# Designing a minibinder for a Brachybacterium DUF3515 protein

The target is a DUF3515 domain-containing protein from Brachybacterium.

Target sequence: MRPAAASLAALAALACTSCATIQVPAGPDAADPACADVVRSAPRTLLDQSRHTTSSQGTLAWGSGDEAIVMRCGVTPPGPTSKMCTTLTDEHGREVDWIVEDDGSSDGVVRFTTYGRSPAIDLTVPREVAGDQPSAAALDLTEAVSGISASRNCLSVQDVQ

Starting binder: MDKFIEEEDFYYFEFILDDGKKIAFQLFKDDIDTGIVHYDTGVSLEEIKDSLKEAKEFLKKLQ

Co-folded model of the target and the binder:
């Protein structure tokens, strides 16, 4: 009669099924030392999502699958643009200006790209995890991003007057 | 004024100040009191206001 001794080998085979590396293309300047500082200082959670391993230098992800929040450091800094710019201020008074790209769909993504900082950082925030508050993810990156000095700013024309 | 571009939904202006710092405006066509200003760090609010006034005066001449 032959027993359960074979059961241990079957358990070892099942352990290989869970490695999910989120595929994220690196930015062209991901090797900038400032990006290593951003990665080290970025929070371990973002919108209650845990960090996960990514495929590329200078990148981080929070959450899983197609619903992950994705950060890339070392993207091309945006010039002046017609896209929305917003200033987010954290509880310590640190300000970061972000270019915001939002198609308005409930199942799309909102993209935030730092304005006036080099290297630049982009953050892709799925509406499925952020709901109506995708900017909260960008706000929570403020400490990490603030290590890169700003050389340019944006402001609403209404606030000039 | 150093640059003017008319886009579909907005007017775009660039100003280069005497010290080389830049100001850029995107003034929305449906309300030119709205839009976005981009500026080099260290540009004063007064410099932005003066450039905005110049941009609006330019638009009046186009009518």
């Amino acid at each position: 009669m032959r027993p359960a001794a074979a059961s241990l080998a079957a358990l070892a085979a099942l352990a290989c099924t869970s490695c999910a590396t989120i595929q994220v293309p690196a930015g062209p300047d991901a090797a900038d030392p400032a990006c290593a500082d951003v990665v080290r200082s970025a929070p371990r959670t973002l919108l209650d999502q845990s960090r996960h391993t990514t495929s590329s230098q200078g990148t981080l992800a929070w959450g899983s699958g197609d619903e992950a929040i994705v950060m890339r450091c070392g993207v091309t800094p945006p010039g002046p643009t017609s896209k929305m710019c917003t200033t987010l201020t954290d509880e310590h008074g640190r300000e970061v200006d972000w270019i915001v790209e939002d198609d308005g769909s409930s199942d799309g993504v909102v993209r935030f790209t730092t304005y006036g900082r080099s290297p630049a950082i982009d953050l892709t925030v799925p509406r499925e995890v952020a709901g109506d508050q995708p900017s909260a993810a960008a706000l929570d990156l403020t400490e990490a991003v603030s290590g890169i000095s700003a050389s340019r700013n944006c402001l609403s024309v209404q606030d000039v007057q | 004024m150093d640059k003017f571009i008319e886009e579909e939904d907005f007017y775009y202006f660039e100003f280069i100040l005497d010290d080389g710092k830049k100001i850029a405006f995107q003034l929305f066509k449906d309300d030119i009191d709205t839009g976005i200003v981009h500026y080099d760090t260290g540009v004063s609010l007064e410099e932005i206001k003066d450039s905005l006034k110049e941009a609006k005066e330019f638009l009046k001449k186009l009518q």

All structures and changes in binding described here come from computation, and none has been confirmed by measurement.

## The sheet and the neighbouring helix

Introduced together into the starting binder, our first parent, Tyr12Val and Gly35Met are predicted to impair binding. Val12 gives up a marginal contact with target Pro80. Met35 keeps the backbone hydrogen bond to target Val157 and adds packing against Val157 and Val160, but binder Leu27, Asp33 and Val37 all lose contacts, so the new side chain may crowd its neighbours.

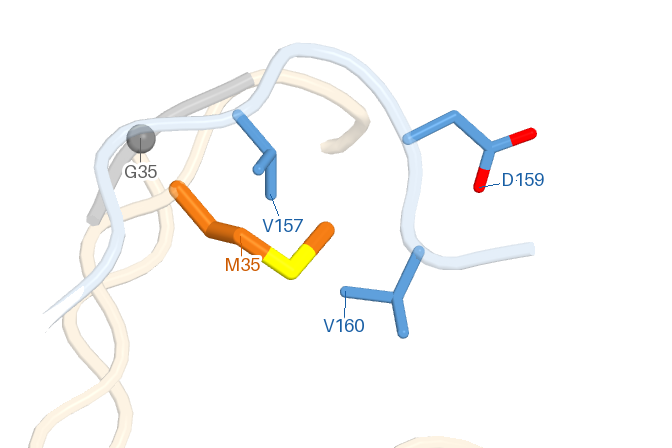
Gly35Met beside target Val157, Asp159 and Val160, with the old residue in gray, the new side chain in orange and the target's residues in blue. These views use one predicted model apiece and draw its polar contacts as dashes; a bond that most other predictions lack is treated as absent in the text.

According to the prediction, Leu27Phe with Lys49Met makes the binder worse at holding the target. Phe27 meets target Val157 just as leucine does, while Met49 only grazes Val160, where lysine rests against it. Binder Asp33 and His38 also each lose a hydrogen bond.

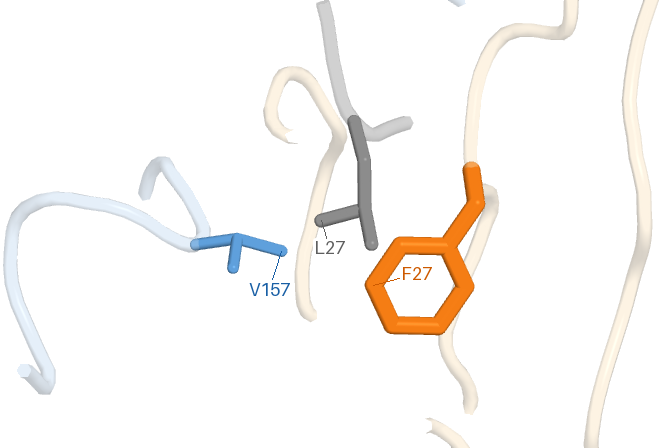
Leu27Phe next to target Val157.

Under Phe10Tyr and Lys56Asn, the computed affinity hardly moves. Either ring at position 10 lies against target Ser82. Asn56 drops a faint contact with target Gln161, and binder Asp33 loses its hydrogen bond to that residue, which suggests that Gln161 offers little grip.

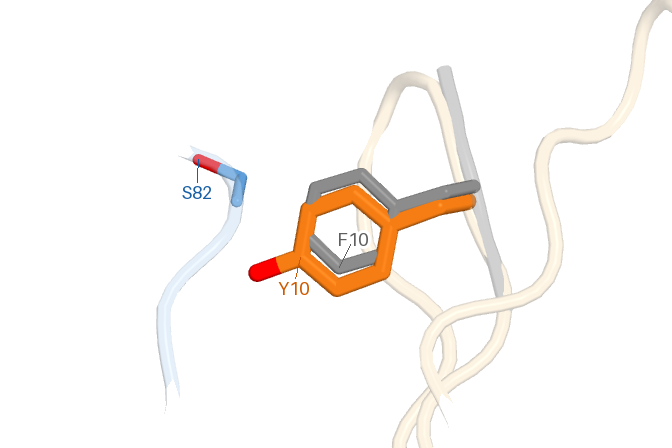
Phe10Tyr next to target Ser82.

## The pairing strand

The variant with His38Trp and Tyr39Glu is predicted to be a far worse binder. In the parent, His38 sits among target Pro80, Tyr115 and Cys154, hydrogen bonding to Tyr115 and the Thr81 backbone. Binder Tyr39 pairs its backbone with target Asn153 and covers the strand from there to Leu155. The variant cannot be placed reliably, so excess bulk at 38 or an unwelcome charge at 39 remains a guess.

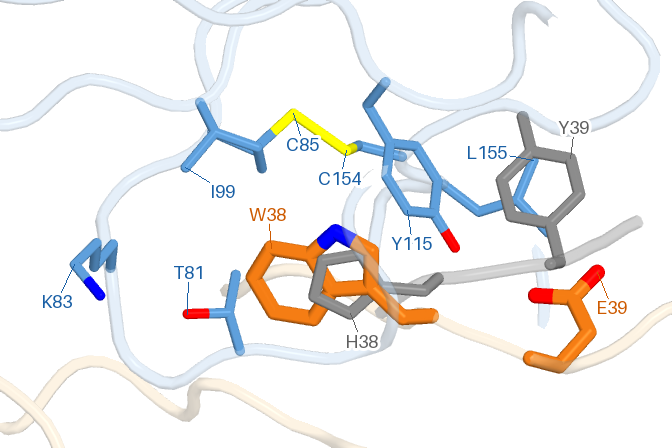
His38Trp and Tyr39Glu with target residues including Thr81, Tyr115, Cys154 and Leu155.

The predicted effect of Val37Glu with Lys49Tyr is weaker binding. The parent's Val37 holds target Leu155 through both backbone pairing and side-chain contact, and its Lys49 leans on target Val160. Neither replacement keeps a stable contact, and the binder docks differently. Glutamate, charged and less suited to a strand than valine, plausibly disturbs the pairing.

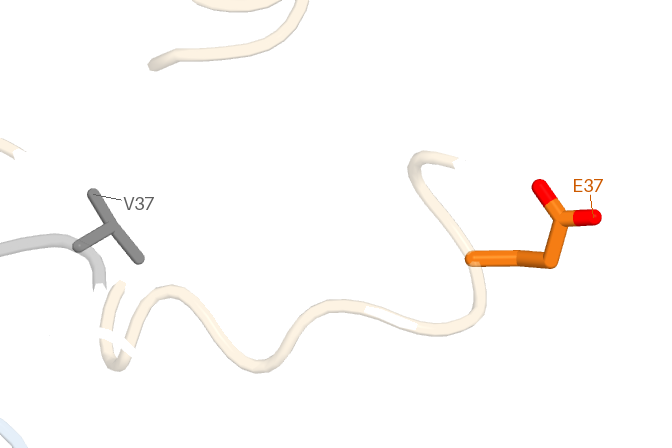
Val37Glu, with the parent superimposed on the variant's pose.

Within the binder, Asp33Asn and His38Glu increase the predicted affinity. Asn33 trades a backbone hydrogen bond to target Gln161 for glancing contacts with Val157 and Gln158. Glu38 still touches target Pro80 and hydrogen bonds to Tyr115, but lets go of Thr81 and Cys154. These changes are mostly losses and do not explain the gain. This variant becomes the parent.

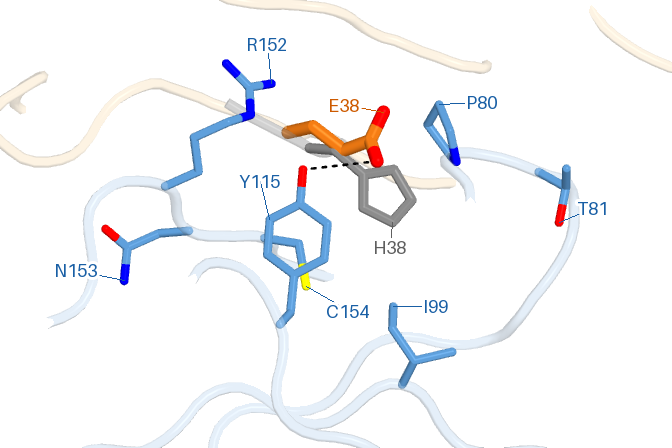
His38Glu among target residues including Pro80, Thr81, Tyr115 and Cys154.

Swapped into this parent, Ile36Met boosts modelled binding. Where isoleucine touches target Ser82, methionine reaches Pro80, Cys85 and Cys154, and binder Phe28 now meets Ser82. As the only mutation, it earns the credit, presumably because a longer, unbranched side chain can settle onto nonpolar surface that isoleucine misses. Met36 is carried forward.

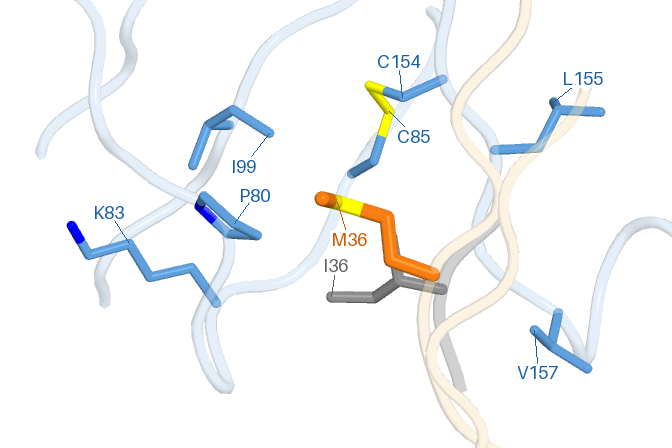
Ile36Met with target residues including Pro80, Cys85 and Cys154.

The prediction is that Glu38Tyr with Thr41Gly leaves the binder much worse at holding the target. Tyr38 exchanges the hydrogen bond to target Tyr115 for one to the Lys83 backbone and touches Pro80, Thr81, Tyr115 and Cys154. Gly41, however, loses threonine's hydrogen bonds to target Asn153 and the backbone of Ala150, Ser151 and Arg152. Removing that anchor at the strand's end is the likelier cause.

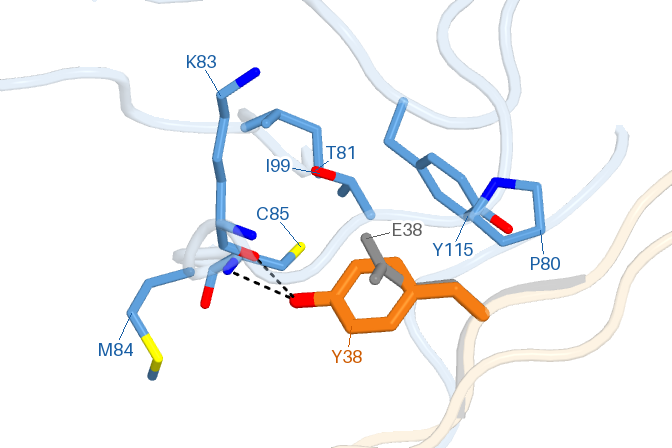
Glu38Tyr near target Pro80, Thr81, Lys83 and Tyr115, with the parent superimposed on the variant's pose.

Under Gln26Phe and Glu38Tyr, the predicted affinity moves upward. Phe26 spreads over target Pro80, Thr81 and Ser82, where glutamine reaches only Pro80. In this parent, Glu38 engages just target Tyr115, whereas Tyr38 fits among Pro80, Thr81, Cys85, Tyr115 and Cys154 and hydrogen bonds to the backbone of Thr81 and Lys83. Both mutations join the parent. Their shares cannot be separated, but the result strengthens the case against Thr41Gly in the previous variant.

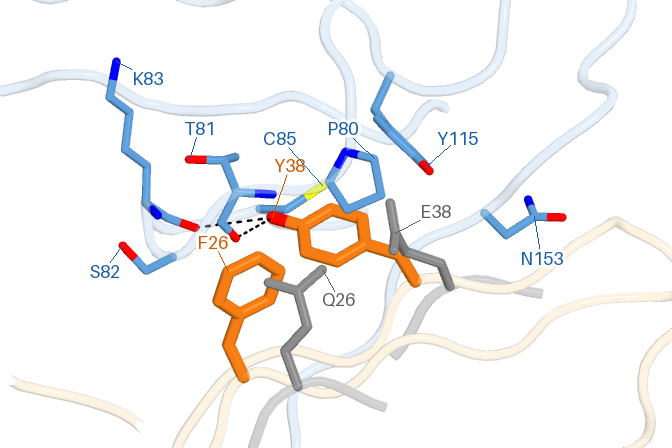
Glu38Tyr and Gln26Phe with target Pro80 through Lys83, Cys85 and Tyr115.

## The Pro80 loop, the target strand and Val160

Combining Phe10Ser with Tyr38Ala is expected to give a worse binder. Ser10 no longer reaches target Ser82, and Ala38 keeps only the contact with Tyr115. Both mutations take an aromatic ring off the target's Pro80 loop, and alanine cannot replace tyrosine's hydrogen bonds, so either could contribute.

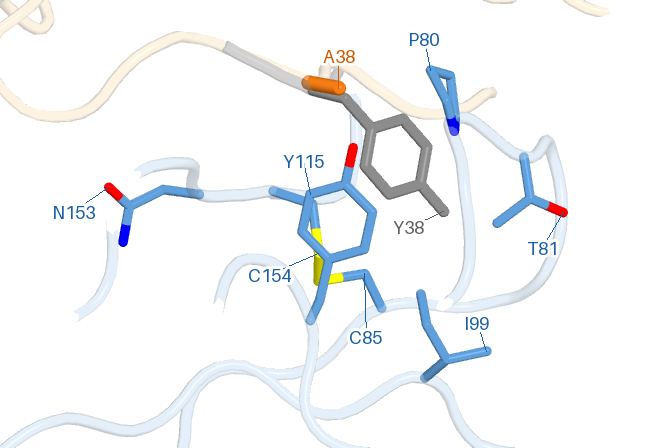
Tyr38Ala with target residues including Pro80, Thr81, Cys85 and Tyr115.

With Asn33Asp and Leu52Ala, binding is predicted to be neither stronger nor weaker. Either residue at 33 merely brushes the target around Val157 and Gln158. Ala52 loses leucine's contact with target Val160, while binder Tyr39 regains one with Leu155. Restoring Asp33 at no evident cost hints that His38Glu drives the earlier gain.

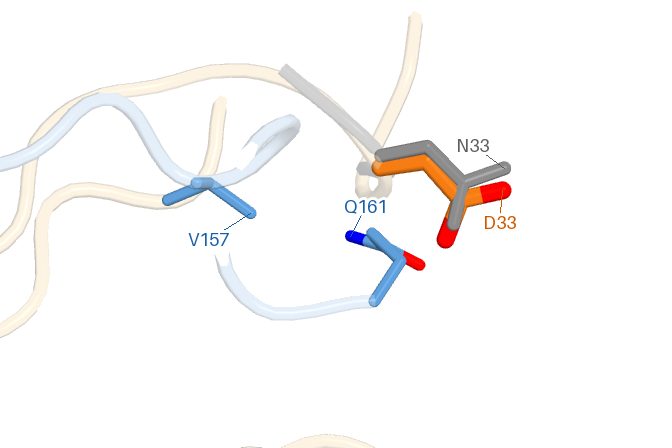
Asn33Asp near target Val157 and Gln161.

Phe10Tyr and Leu52Phe together leave the expected affinity about where it is. Tyr10 preserves the contact with target Ser82, and Phe52 reaches Val157 as well as Val160. With both a smaller and a larger residue tolerated, position 52 seems to bear little load.

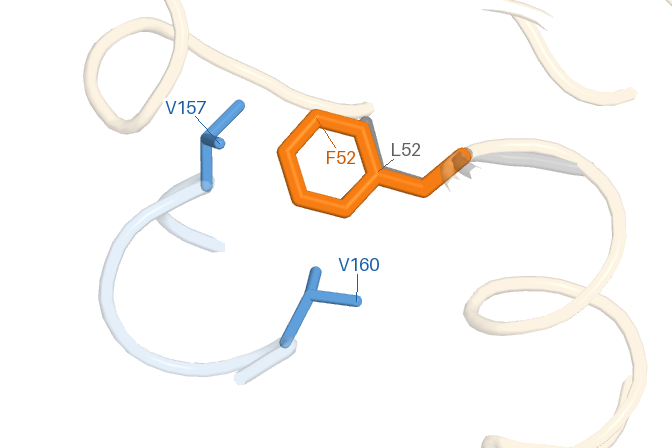
Leu52Phe beside target Val157 and Val160.

Placed in the parent, Tyr38Gln and Tyr39Leu are predicted to impair binding severely. Gln38 retains target Tyr115 and the hydrogen bond to Thr81, but loses Pro80, Lys83, Cys85 and Cys154. Leu39 still pairs with target Asn153, yet neither it nor binder Met36 touches Cys154 any longer. Backbone pairing apparently needs the broad packing that the rings supply.

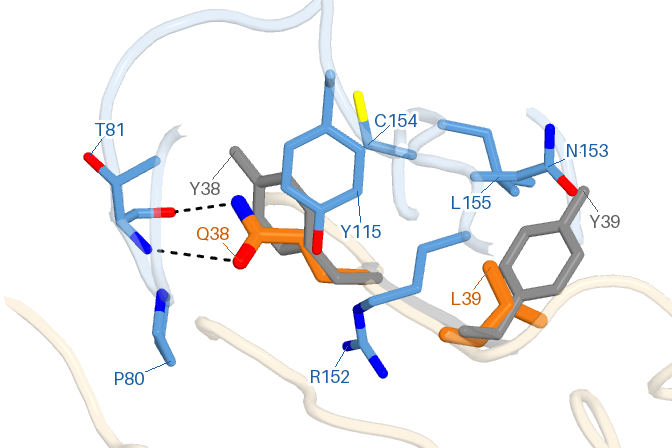
Tyr38Gln and Tyr39Leu with target residues including Thr81, Tyr115, Asn153 and Cys154.

By the prediction, Phe10Arg with Ile48Ser loosens the binder's hold. Arg10 stays against target Ser82 and adds a hydrogen bond to its backbone, and binder Glu7 and Tyr12 also engage that loop. Meanwhile Ser48 nearly loses target Val160, binder Phe26 leaves Pro80 and Thr81, and binder Val37 loses its packing against Leu155. The new polar contacts seem a poor exchange for that packing.

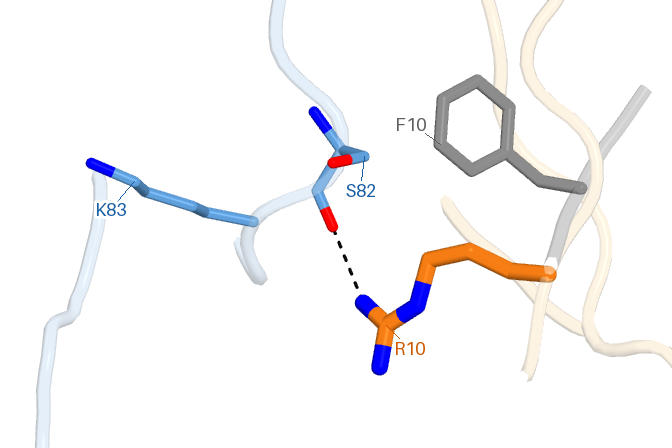
Phe10Arg beside target Ser82 and Lys83.

Under Val37Tyr and Tyr39Trp, the computed affinity falls sharply. In the parent, both positions pair with the target's backbone, Val37 lying against Leu155 and Val157, and Tyr39 against Asn153 and Cys154. Their side chains share one face of the strand, so enlarging both may prevent pairing, though there is no dependable model of this complex to show it.

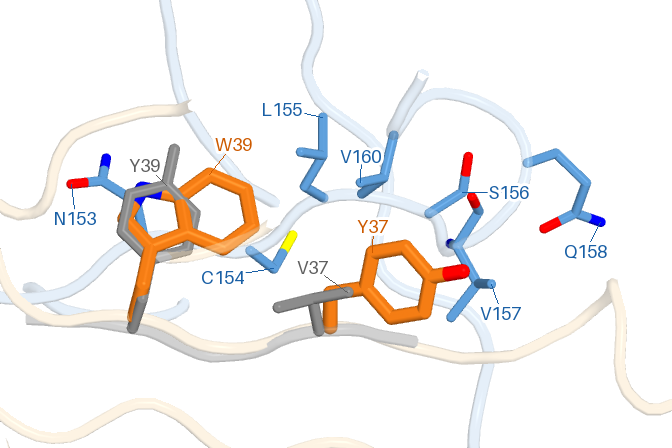
Val37Tyr and Tyr39Trp along target Asn153 through Gln158, with the variant superimposed on the parent's pose.

Ala24Leu with Phe28Asn is predicted to be a neutral change. Leu24 firms up alanine's slight contact with target Pro80, while Asn28 gives up phenylalanine's contact with Ser82. Either both contacts are minor or their effects cancel.

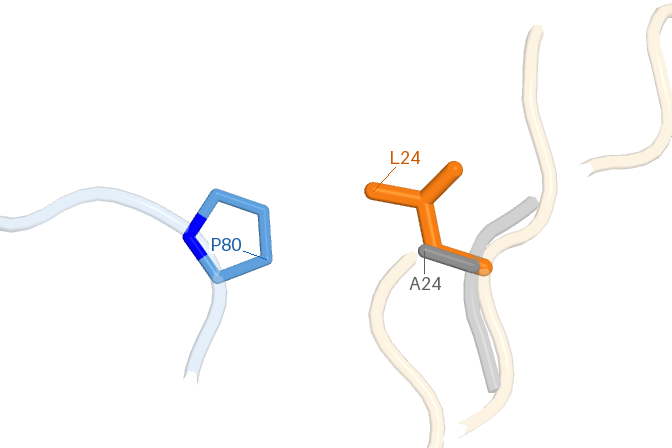
Ala24Leu next to target Pro80.

## Around Arg152 and Tyr115

The expected result of Phe28Lys and Asp40His is little change in binding. Position 28 again loses target Ser82 without apparent cost. His40 replaces the salt bridge to target Arg152 with a hydrogen bond and packing, suggesting that a negative charge is optional here.

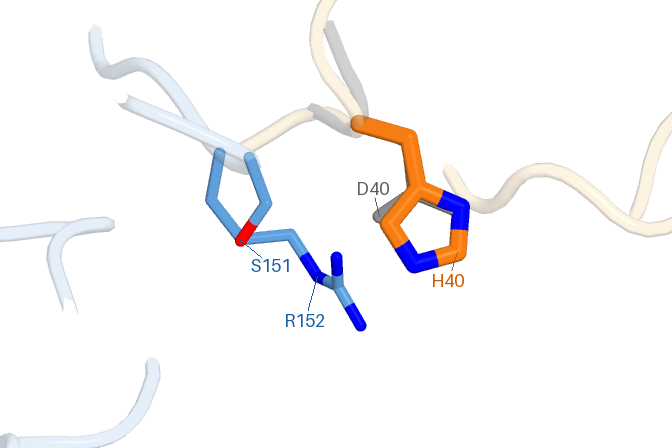
Asp40His beside target Ser151 and Arg152.

Together, Tyr38Ala and Lys49Leu greatly decrease the predicted affinity. Ala38 touches target Pro80 and Tyr115 but makes none of tyrosine's hydrogen bonds. Leu49 keeps the contact with target Val160, yet binder Ile48 and Leu52 lose theirs. A looser helix may compound the loss of the ring.

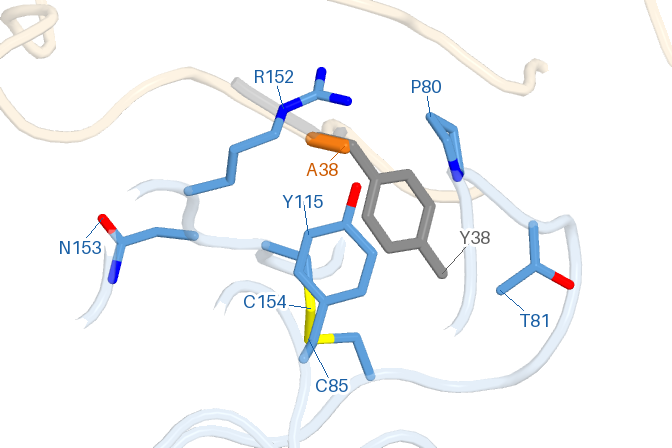
Tyr38Ala among target residues including Pro80, Cys85, Tyr115 and Cys154.

Swapped into the parent, Phe26His and Tyr38Ala are expected to impair binding greatly. His26 stays against target Pro80 and Thr81 and hydrogen bonds to the Ser82 backbone, while Ala38 retains only Tyr115. Binder Met36 and Val37 also lose some packing along the target strand. The extra hydrogen bond appears unable to make up for the space left empty at 38.

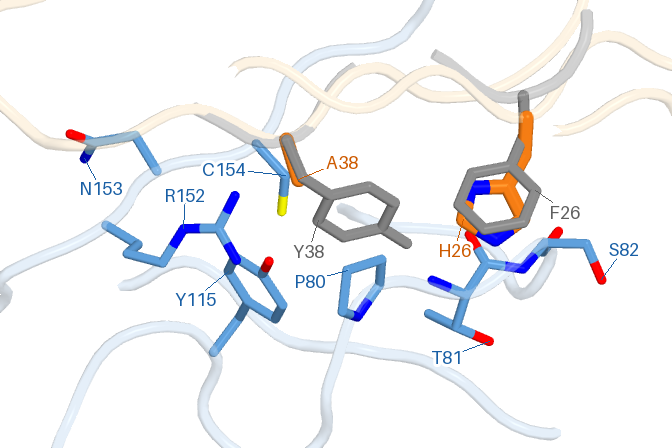
Tyr38Ala and Phe26His with target residues including Pro80, Thr81, Ser82 and Tyr115.

## The whole interface

The best design carries Gln26Phe, Asp33Asn, Ile36Met and His38Tyr, the last by way of glutamate. It is predicted to bind far better than the starting binder, and its interface is modelled with confidence.

Final binder: MDKFIEEEDFYYFEFILDDGKKIAFFLFKDDINTGMVYYDTGVSLEEIKDSLKEAKEFLKKLQ

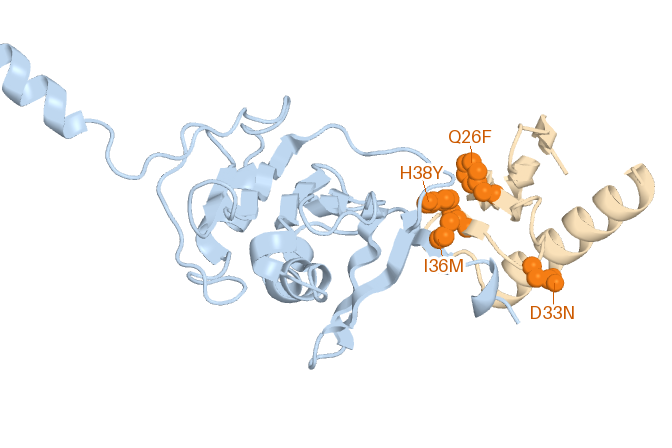
The final complex, with the target in pale blue, the binder in pale orange and the side chains that differ from the start as orange spheres.

The predictions favor a binder strand, residues 35 to 39, that pairs with the backbone of target Asn153, Leu155 and Val157. One face wants a flexible hydrophobic methionine at 36, reaching target Cys85 and Cys154, and a tyrosine at 38, whose ring fits between target Pro80 and Tyr115 while its hydroxyl can reach the loop's backbone. The other face does best with a compact valine at 37 and tyrosine at 39. Binder Thr41 fastens the strand's end with hydrogen bonds, and Phe26 covers the target's Pro80 loop.

Binder positions 24, 28, 33, 40 and 52 look tolerant of the substitutions tried, and 10 accepts phenylalanine or tyrosine. Every predicted loss comes from paired mutations, so blame is inferred, but the results favor keeping binder Gly35, Leu27 and Ile48. They argue against shrinking Tyr38, removing the Thr41 side chain, replacing Tyr39, putting charge or bulk at 37, and trading nonpolar packing for extra hydrogen bonds to target Ser82.